Student: What surface of the target does this binder cover?

Tutor: The target is a DUF2922 domain-containing protein from Sporolactobacillus. The binder, an antibody Fv, covers an exposed strand, a neighbouring helix and nearby loops. Everything said here about structures and binding comes from computation, not measurement.

Student: The target sequence is: MKRLNLVFLNQQGKSVTLTLNDPVEPADPAAIKAAMAEIVTQNVFISTGGELTQAKSARISENITTPISIA

The starting binder is: VH: QVQLVESGGGLVKPGGSLRLSCAASGFKLSFLEMNWVRQAPGKGLEWVGRIYFFSPGDTTDHAAPVKGRFAISRDDSENTLYLQMNSLKTEDTAVYYCTTTWFIYTDDHVKSKWVWGQGTMVTVSS VL: DIQMTQSPSSLSASVGDRVTITCRAGQSIGDNLNWYQQKPGKAPKLLIYASSALQSGVPSRFSGSGSGTDFTLTISSLQREDFATYYCQQYYGRLSFGGGTKVEIK

In silico complex, binder last:
């Protein structure tokens, strides 16, 4: 399963990450940048350090677990 | 304050068509993943489909029972999500909800918000 | 699609009882699980998100636990207003729901 991670700075300059599961692929960098700018403008997310003030980075992450048999 | 309000439900005959609307206020729906979920009378909740987070060309996905018959779209200027239902069957009778998936926060002090509308009833009957 | 198996499908309980509802995912979903309460004629109300996080305004008698494939909703002391149907819902992938648990007055 893949996750889209959107990293913002808040009013205290600390990083806040918003994560969405099962994102559309392939990622469209221009669309993601526009969405992050809109998230800042809409100001609907509140962190401990205040409002989200700017987009910092975006990434797709995937956790892969390979079982090792010990039987 | 964020809200979702569904409308457009009603009585329709099998084989007919109906378009549901989900009007959003307090946020722009274009940057969220939006879902349609239905509930037949006396039954559980069933996922119908989604429109992906901020995708060019409005990429959508549907549950198998409705694939090819239902279509999800949005109008960003009206801040409204649509569900076009064609070739309706009696088993499509349900209350239809729109809901949004807010992002999962990694800061424990920032709460997830899952918004549901009140639903709109669709009855498919002879 | 990720199948969610919820049990029991119904239960009878008295005010003050401890109630436990379980949900099993057909594959590991981490903690990507919500619990909802639904009363007749109403939209589902979010109780628990991220498997164990209590939604704002939800009484502390509700708690959630689990990770991976096995999840539990617990009501520590059932109140009259808690007679409802409860659903689990995963958001690891395409949304899917458990079959529901109707909690009835004994």
């Amino acid at each position: 399963m893949k996750r889209l991670n959107l990293v913002f700075l808040n009013q205290q300059g600390k990083s806040v990450t918003l994560t969405l599961n099962d994102p559309v692929e392939p990622a469209d960098p221009a669309a993601i940048k526009a969405a992050m700018a809109e998230i800042v403008t809409q100001n609907v997310f509140i962190s401990t350090g205040g409002e989200l003030t700017q987009a910092k980075s975006a990434r797709i992450s995937e956790n892969i677990t390979t079982p090792i048999s010990i039987a | 304050q964020v809200q979702l309000v569904e409308s457009g439900g009603g009585l329709v005959k099998p084989g007919g068509s109906l378009r549901l609307s989900c009007a959003a206020s307090g946020f722009k729906l274009s940057f969220l993943e939006m879902n349609w979920v239905r509930q037949a009378p006396g039954k559980g909740l069933e996922w119908v489909g989604r429109i992906y987070f901020f995708s060019p060309g409005d990429t959508t996905d549907h549950a198998a029972p409705v694939k090819g018959r239902f279509a999800i779209s949005r109008d960003d200027s009206e801040n409204t999500l649509y569900l076009q239902m064609n070739s309706l069957k009696t088993e499509d009778t349900a209350v239809y909800y729109c809901t949004t998936t807010w992002f999962i926060y990694t800061d424990d002090h920032v709460k997830s918000k899952w918004v549901w509308g009140q639903g709109t009833m669709v009855t498919v009957s002879s | 699609d990720i199948q969610m198996t919820q049990s029991p499908s119904s239960l009878s309980a008295s005010v003050g009882d401890r109630v436990t509802i379980t949900c099993r995912a057909g594959q590991s979903i981490g903690d990507n699980l919500n619990w909802y309460q639904q009363k007749p004629g109403k939209a589902p109300k979010l109780l628990i998100y991220a498997s164990s996080a209590l939604q704002s305004g939800v009484p502390s008698r509700f708690s959630g636990s689990g990770s991976g494939t096995d999840f539990t909703l617990t009501i520590s002391s059932l109140q009259r207003e808690d007679f409802a149907t409860y659903y689990c819902q995963q958001y690891y992938g395409r949304l899917s729901f458990g079959g529901g648990t109707k909690v009835e007055i004994k």

How do we name residues?

Tutor: Numbering runs sequentially along each chain. HC and LC mark the binder's heavy and light chains; unlabelled residues are the target's. Each candidate is compared with the baseline, the best design so far.

Student: Take HC arginine 50 to asparagine, HC tyrosine 105 to asparagine and LC tyrosine 92 to histidine. The arginine forms a salt bridge with Asp22, HC Tyr105 lies against Leu18 and Phe45, and LC Tyr92 touches Met1. Does this candidate hold on more tightly?

Tutor: Seemingly not; its predicted grip loosens, and no reliable pose emerges. Giving up a charge pair and hydrophobic surface together may explain it.

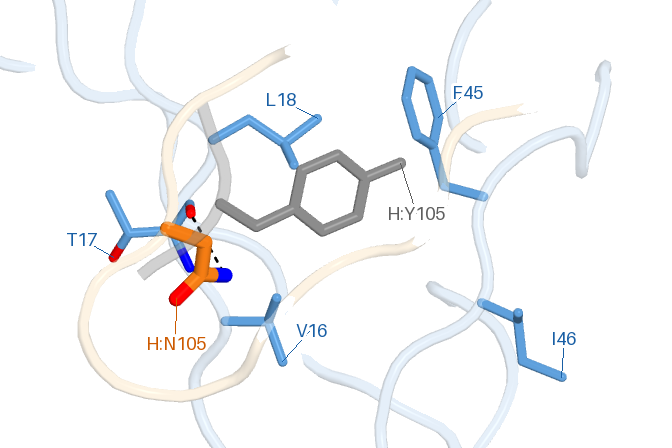
HC tyrosine 105 to asparagine near target Leu18 and Phe45, with old side chains gray, new ones orange and target residues blue. Each close-up shows one of several predicted models, with close polar atoms joined by dashes; only those that persist from model to model count as bonds in the text.

Student: Would binding be better or worse after HC proline 56 to glycine, HC tyrosine 105 to histidine and LC asparagine 32 to serine? The proline touches Asp28 and Ala31, the tyrosine Leu18 and Phe45, and the asparagine hydrogen-bonds to Asn21.

Tutor: Worse, the prediction suggests, and its placement is uncertain. Glycine may slacken its loop, and serine may not reach Asn21.

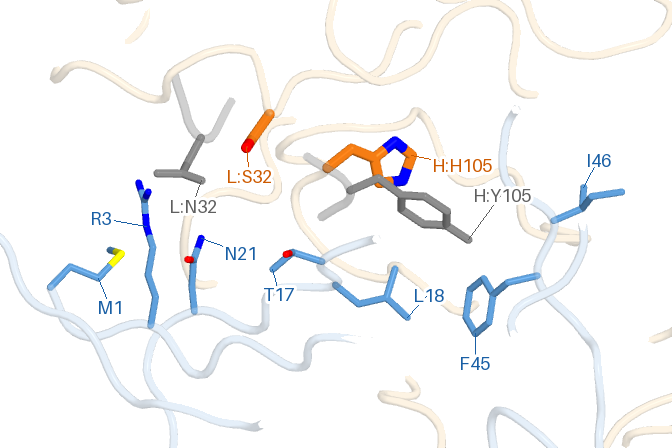
HC tyrosine 105 to histidine and LC asparagine 32 to serine, near target Leu18, Asn21 and Phe45.

Student: Consider HC phenylalanine 31 to leucine, HC serine 55 to aspartate and HC threonine 101 to tyrosine. The phenylalanine meets Glu38, Ile39 and Gln42 on the helix, the serine grazes Val24, and the threonine grazes Leu20. Is binding preserved, improved or reduced?

Tutor: Improved, as modelled, so this becomes the baseline. HC Leu31 meets Ala35 and Glu38, HC Asp55 rests on Val24, and HC Tyr101 brushes Leu20 and Asn21. The pose shifts, bringing HC Phe54 against Leu4 and Leu6. That hydrophobic contact may help, but no single substitution can take credit.

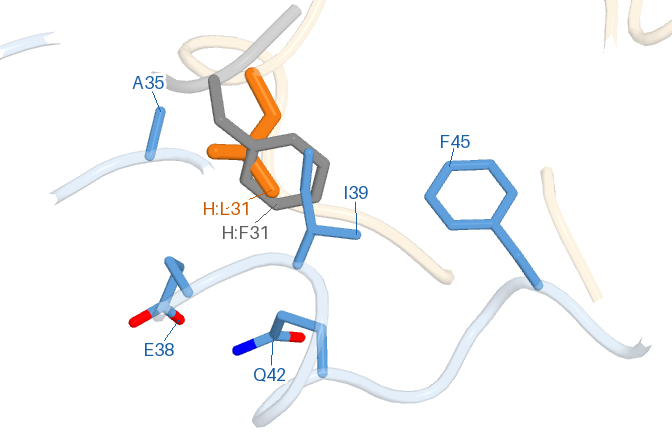
HC phenylalanine 31 to leucine, beside target Ala35, Glu38 and Ile39.

Student: What about HC phenylalanine 54 to arginine, HC phenylalanine 103 to tryptophan and LC tyrosine 91 to glutamate? HC Phe54 sits among Leu4, Leu6, Leu20, Ile32 and Ala35; the other two backbones bond to Thr19 and Asn21 respectively. Does this favour binding?

Tutor: It disfavours predicted binding. LC Glu91 keeps its bond, and HC Trp103 trades its own for packing on Leu18, Leu20 and Phe45. HC Arg54 leaves the hydrophobic pocket for Val24, probably because charge fits poorly there.

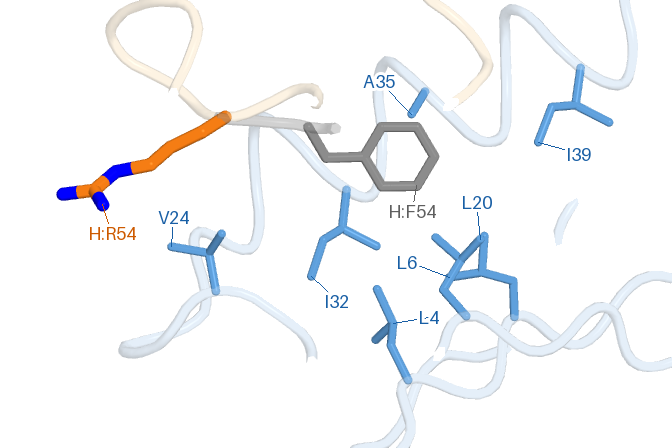
HC phenylalanine 54 to arginine, with target Leu4, Leu6, Leu20 and Val24.

Student: How is binding affected by HC leucine 31 to asparagine, HC phenylalanine 53 to tyrosine and HC tryptophan 102 to phenylalanine? The leucine touches Ala35 and Glu38, the phenylalanine Leu4, Leu20 and Pro23, and the tryptophan Phe45.

Tutor: Very negatively, by prediction, with no dependable pose. Adding polar groups at largely nonpolar contacts while shrinking the ring beside Phe45 could be responsible.

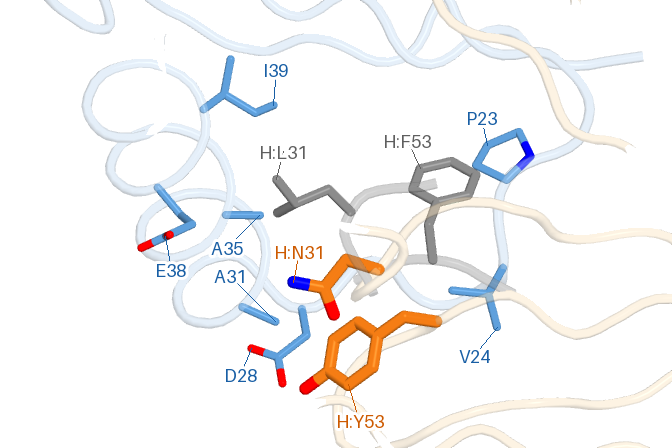
HC phenylalanine 53 to tyrosine and HC leucine 31 to asparagine, laid onto the earlier pose near target Pro23, Ala35 and Glu38.

Student: Would HC phenylalanine 53 to proline alone, replacing that ring against Leu4, Leu20 and Pro23, bind better or worse than the baseline?

Tutor: Better, as computed, and it is carried forward. Proline only skims Leu20 and Val24, so contacts don't explain the gain. It may stiffen CDR-H2 in a shape that suits neighbouring HC Phe54.

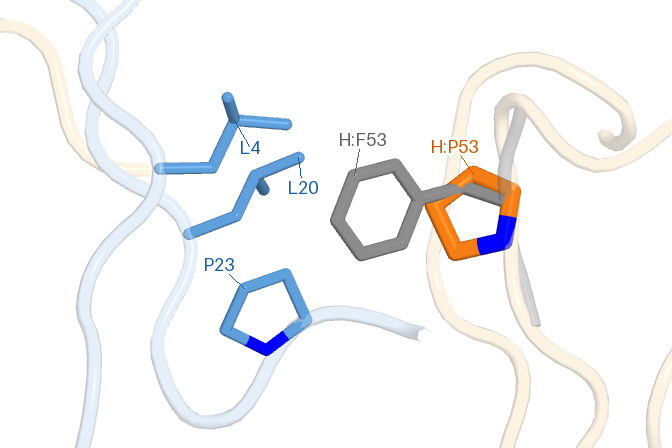
HC phenylalanine 53 to proline, with target Leu4, Leu20 and Pro23.

Student: Now HC proline 56 to arginine, HC phenylalanine 103 to tyrosine and LC tyrosine 92 to valine. The proline touches Asp28, the phenylalanine brushes Thr17 through Thr19, and the tyrosine packs against Met1 and bonds to its backbone. Is the hold tighter?

Tutor: Seemingly not; the predicted grip loosens greatly, leaving no trustworthy pose. Valine's side chain cannot hydrogen-bond, and losing proline may relax the loop, but the causes are entangled.

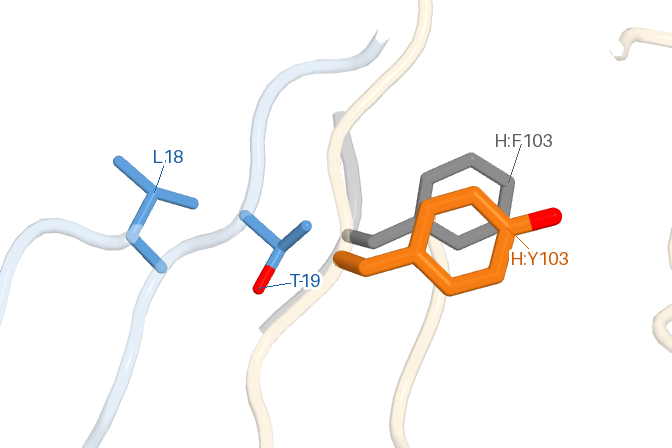
HC phenylalanine 103 to tyrosine, beside target Leu18 and Thr19.

Student: Is binding better or worse after HC tyrosine 105 to leucine, HC aspartate 107 to leucine and LC glycine 93 to aspartate? The tyrosine now pairs its backbone with Thr17 and touches Thr19, the aspartate grazes Lys14, and the glycine grazes Asp22.

Tutor: Far worse, in the model. HC Leu105 abandons Thr17 for a patch including Leu18, Phe45 and Leu52, with backbone bonds to Ile46 and Thr48. HC Leu107 also bonds to Thr48, while LC Asp93 sits near Asp22. Lost strand pairing and charge repulsion plausibly outweigh the gains.

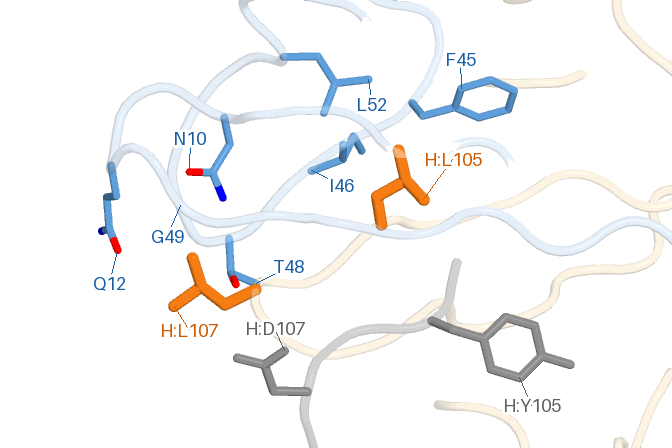
HC tyrosine 105 to leucine and HC aspartate 107 to leucine, with the old binder laid onto the new pose near target Phe45, Ile46 and Thr48.

Student: With only HC tyrosine 105 to phenylalanine, at that contact with Thr17 and Thr19, is binding preserved, improved or reduced?

Tutor: Reduced, the prediction says. The ring moves into much the same patch, the Thr17 backbone bond disappears, and HC Ile104 loses Phe45. Disturbing CDR-H3 seems to cost more than the extra packing returns.

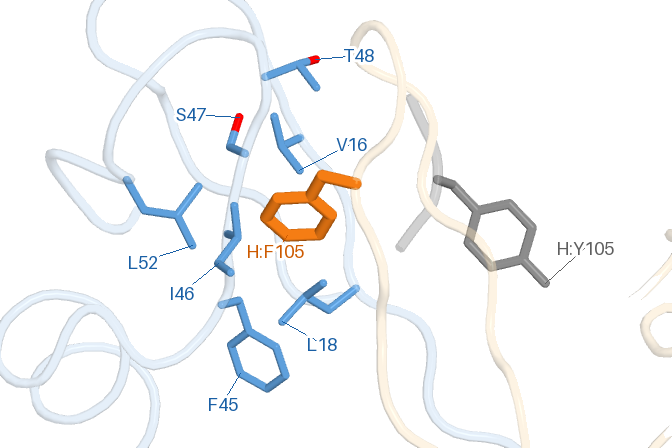
HC tyrosine 105 to phenylalanine, with the old binder laid onto the new pose near target Val16, Leu18 and Phe45.

Student: Do HC phenylalanine 27 to leucine, HC proline 56 to histidine and HC threonine 59 to valine favour binding? The old residues touch Val44, Asp28 and Val24 respectively.

Tutor: They disfavour it, as modelled. All keep their partners, HC Leu27 adding Gln42 and Phe45, and HC His56 adding Val24. But HC Tyr52 loses Pro23, HC Phe54 loses Leu6 and HC Asp55 loses Val24, suggesting that CDR-H2 sits less well.

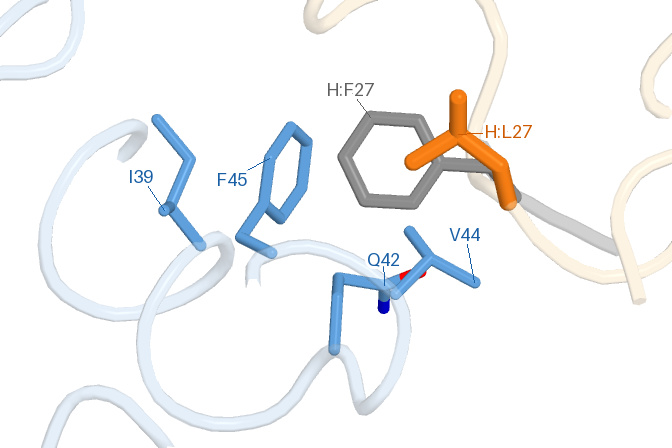
HC phenylalanine 27 to leucine, near target Gln42, Val44 and Phe45.

Student: How is binding affected by HC proline 56 to asparagine, HC tyrosine 101 to threonine and HC lysine 111 to isoleucine? The proline rests on Asp28, the tyrosine brushes Asn21, and the lysine has no stable contact.

Tutor: The predicted effect is strongly negative. HC Asn56 only grazes Asp28 and Ala31, HC Thr101 makes no lasting contact, and HC Phe27 loses Val44, although HC Ile111 reaches Ile46. Altered loop shapes might be why.

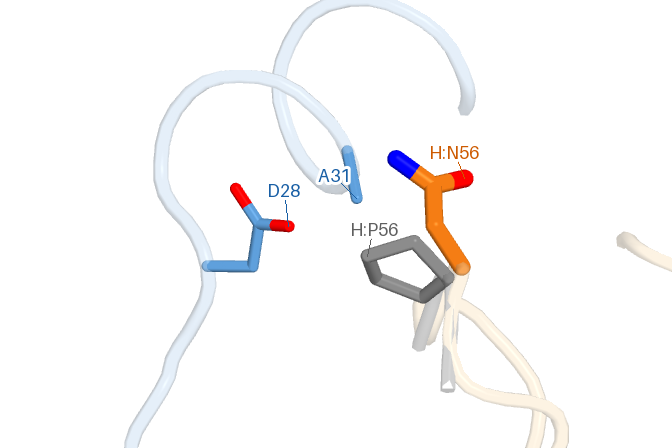
HC proline 56 to asparagine, beside target Asp28 and Ala31.

Student: HC Phe54 contacts Leu4, Leu6, Leu20 and Ala35. Would HC phenylalanine 54 to lysine bind better or worse than the baseline?

Tutor: Far worse, by prediction, without a convincing pose. This lone substitution supports the inference that the pocket rejects a positive charge, which is costly to strip of water.

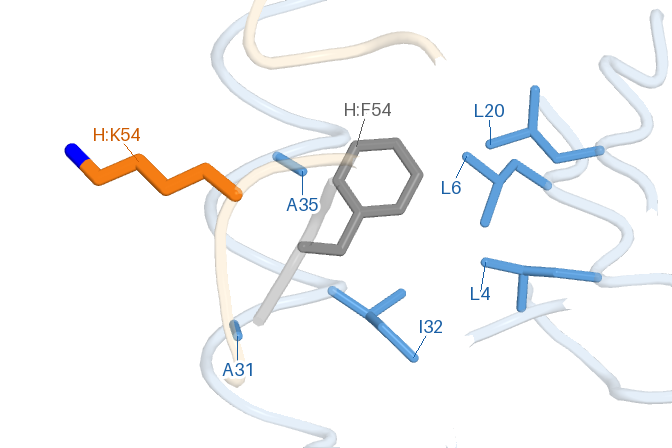
HC phenylalanine 54 to lysine, with target Leu4, Leu6, Leu20 and Ala35.

Student: HC Asp55 lies against Val24. Does HC aspartate 55 to tyrosine tighten the hold?

Tutor: Seemingly not; the computed grip weakens. Tyrosine keeps Val24 and reaches Asp28 and Ala31, but HC Pro56 loses Asp28. The ring may simply displace its neighbour.

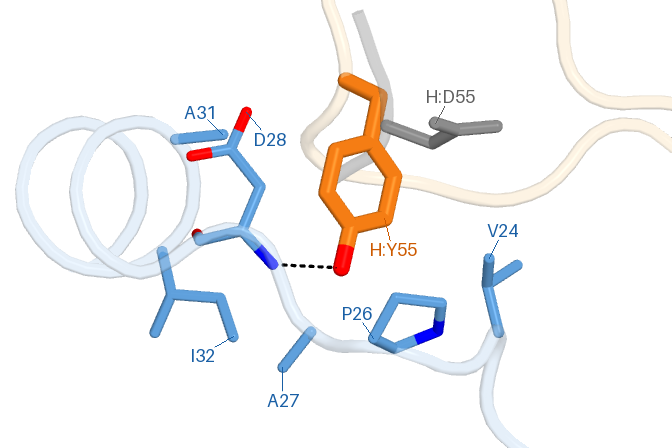
HC aspartate 55 to tyrosine, near target Val24, Asp28 and Ala31.

Student: Would binding be better or worse after LC tyrosine 92 to proline, where the tyrosine touches Met1 and bonds to its backbone?

Tutor: Much worse, the model indicates. Proline touches Met1, Asn21 and Asp22, but that bond goes, as do the bonds from LC Asn32 and LC Tyr91 to Asn21. Its constrained backbone probably distorts CDR-L3.

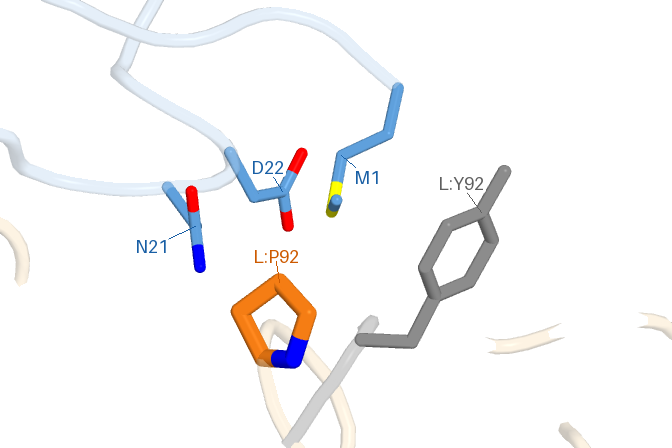
LC tyrosine 92 to proline, with the old binder laid onto the new pose near target Met1, Asn21 and Asp22.

Student: Take HC tyrosine 52 to histidine, HC phenylalanine 103 to isoleucine and HC threonine 106 to aspartate. The tyrosine touches Pro23 and Val24, the phenylalanine skims Thr17 through Thr19, and the threonine touches Val16. Is binding preserved, improved or reduced?

Tutor: Improved in the prediction, making this the baseline. HC His52 keeps Val24, and HC Ile103 pairs its backbone with Thr19. HC Asp106 touches Ser47 and hydrogen-bonds to Thr48, as does HC Lys111. Isoleucine's preference for strands and aspartate's hydrogen-bond acceptors may both help, though neither is isolated.

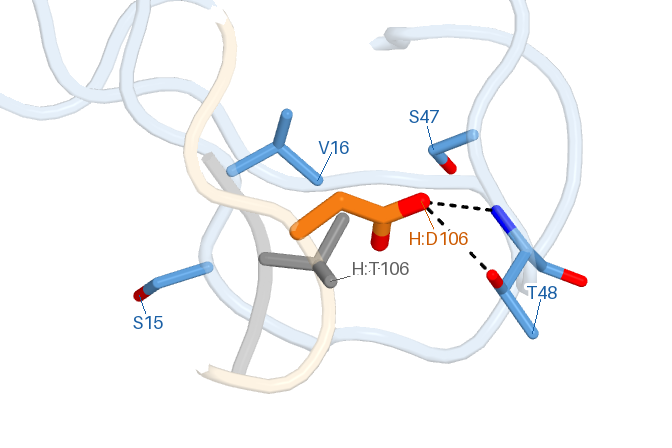
HC threonine 106 to aspartate, with target Val16, Ser47 and Thr48.

Student: Do HC phenylalanine 54 to isoleucine, HC tyrosine 105 to isoleucine and LC glycine 93 to arginine favour binding or disfavour it? The phenylalanine occupies its pocket, the tyrosine bonds to Arg3 and the Thr17 backbone, and the glycine brushes Met1 and Asp22.

Tutor: Neither, it seems; predicted binding is similar, so the baseline stays. HC Ile54 meets Leu20, Ala31, Ile32 and Ala35 but misses Leu4 and Leu6. HC Ile105 keeps the Thr17 pairing but loses Arg3, and LC Arg93 forms a salt bridge with Asp22. Gains and losses may cancel.

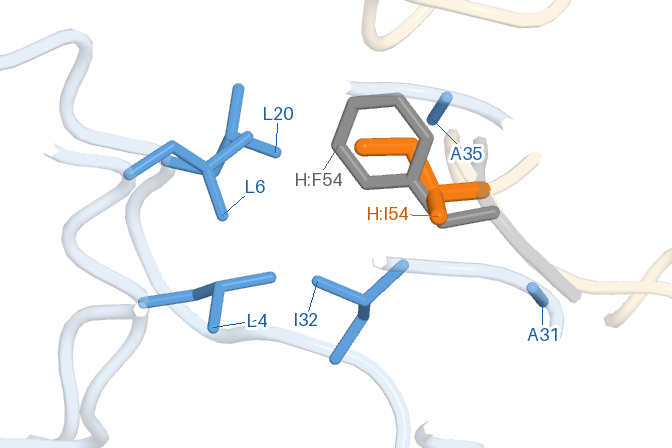
HC phenylalanine 54 to isoleucine, among target Leu20, Ala31, Ile32 and Ala35.

Student: Which design comes out best overall?

Tutor: The one carrying HC Leu31, HC His52, HC Pro53, HC Asp55, HC Tyr101, HC Ile103 and HC Asp106. It has a confidently modelled interface and is predicted to bind far better than the start.

Its sequence is: VH: QVQLVESGGGLVKPGGSLRLSCAASGFKLSLLEMNWVRQAPGKGLEWVGRIHPFDPGDTTDHAAPVKGRFAISRDDSENTLYLQMNSLKTEDTAVYYCTTYWIIYDDDHVKSKWVWGQGTMVTVSS VL: DIQMTQSPSSLSASVGDRVTITCRAGQSIGDNLNWYQQKPGKAPKLLIYASSALQSGVPSRFSGSGSGTDFTLTISSLQREDFATYYCQQYYGRLSFGGGTKVEIK

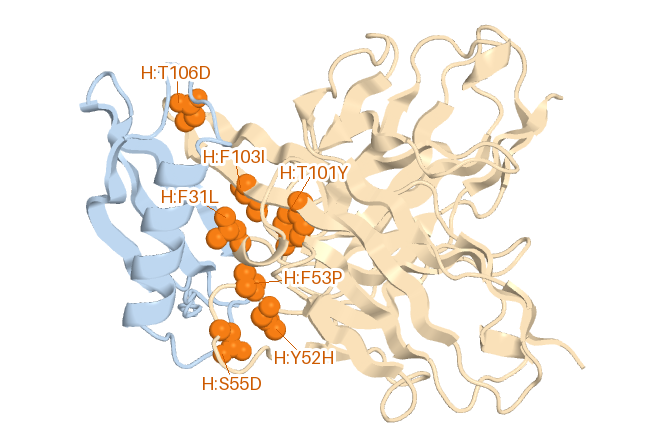
The final complex, with the target pale blue, the binder pale orange and side chains that differ from the start as orange spheres.

Student: So what does this target want from a binder?

Tutor: The predictions favour a hydrophobic side chain at HC 54 for the pocket around Leu4, Leu6 and Leu20, with proline at HC 53. They also favour proline at HC 56, though it is only ever replaced in combination. Along the strand, they favour backbone pairing from HC Ile103 to Thr19 and HC Tyr105 to Thr17, with HC Trp102 and HC Ile104 covering Phe45.

Around that core, the favoured design has polar partners: HC Asp106 for Thr48, HC Arg50 for Asp22, HC Lys28 for Glu38, LC Asn32 and LC Tyr91 for Asn21, and LC Tyr92 for Met1. The predictions argue against positive charge in the pocket, tyrosine at HC 55, proline at LC 92, probably negative charge beside Asp22, and extra packing bought at the cost of strand pairing.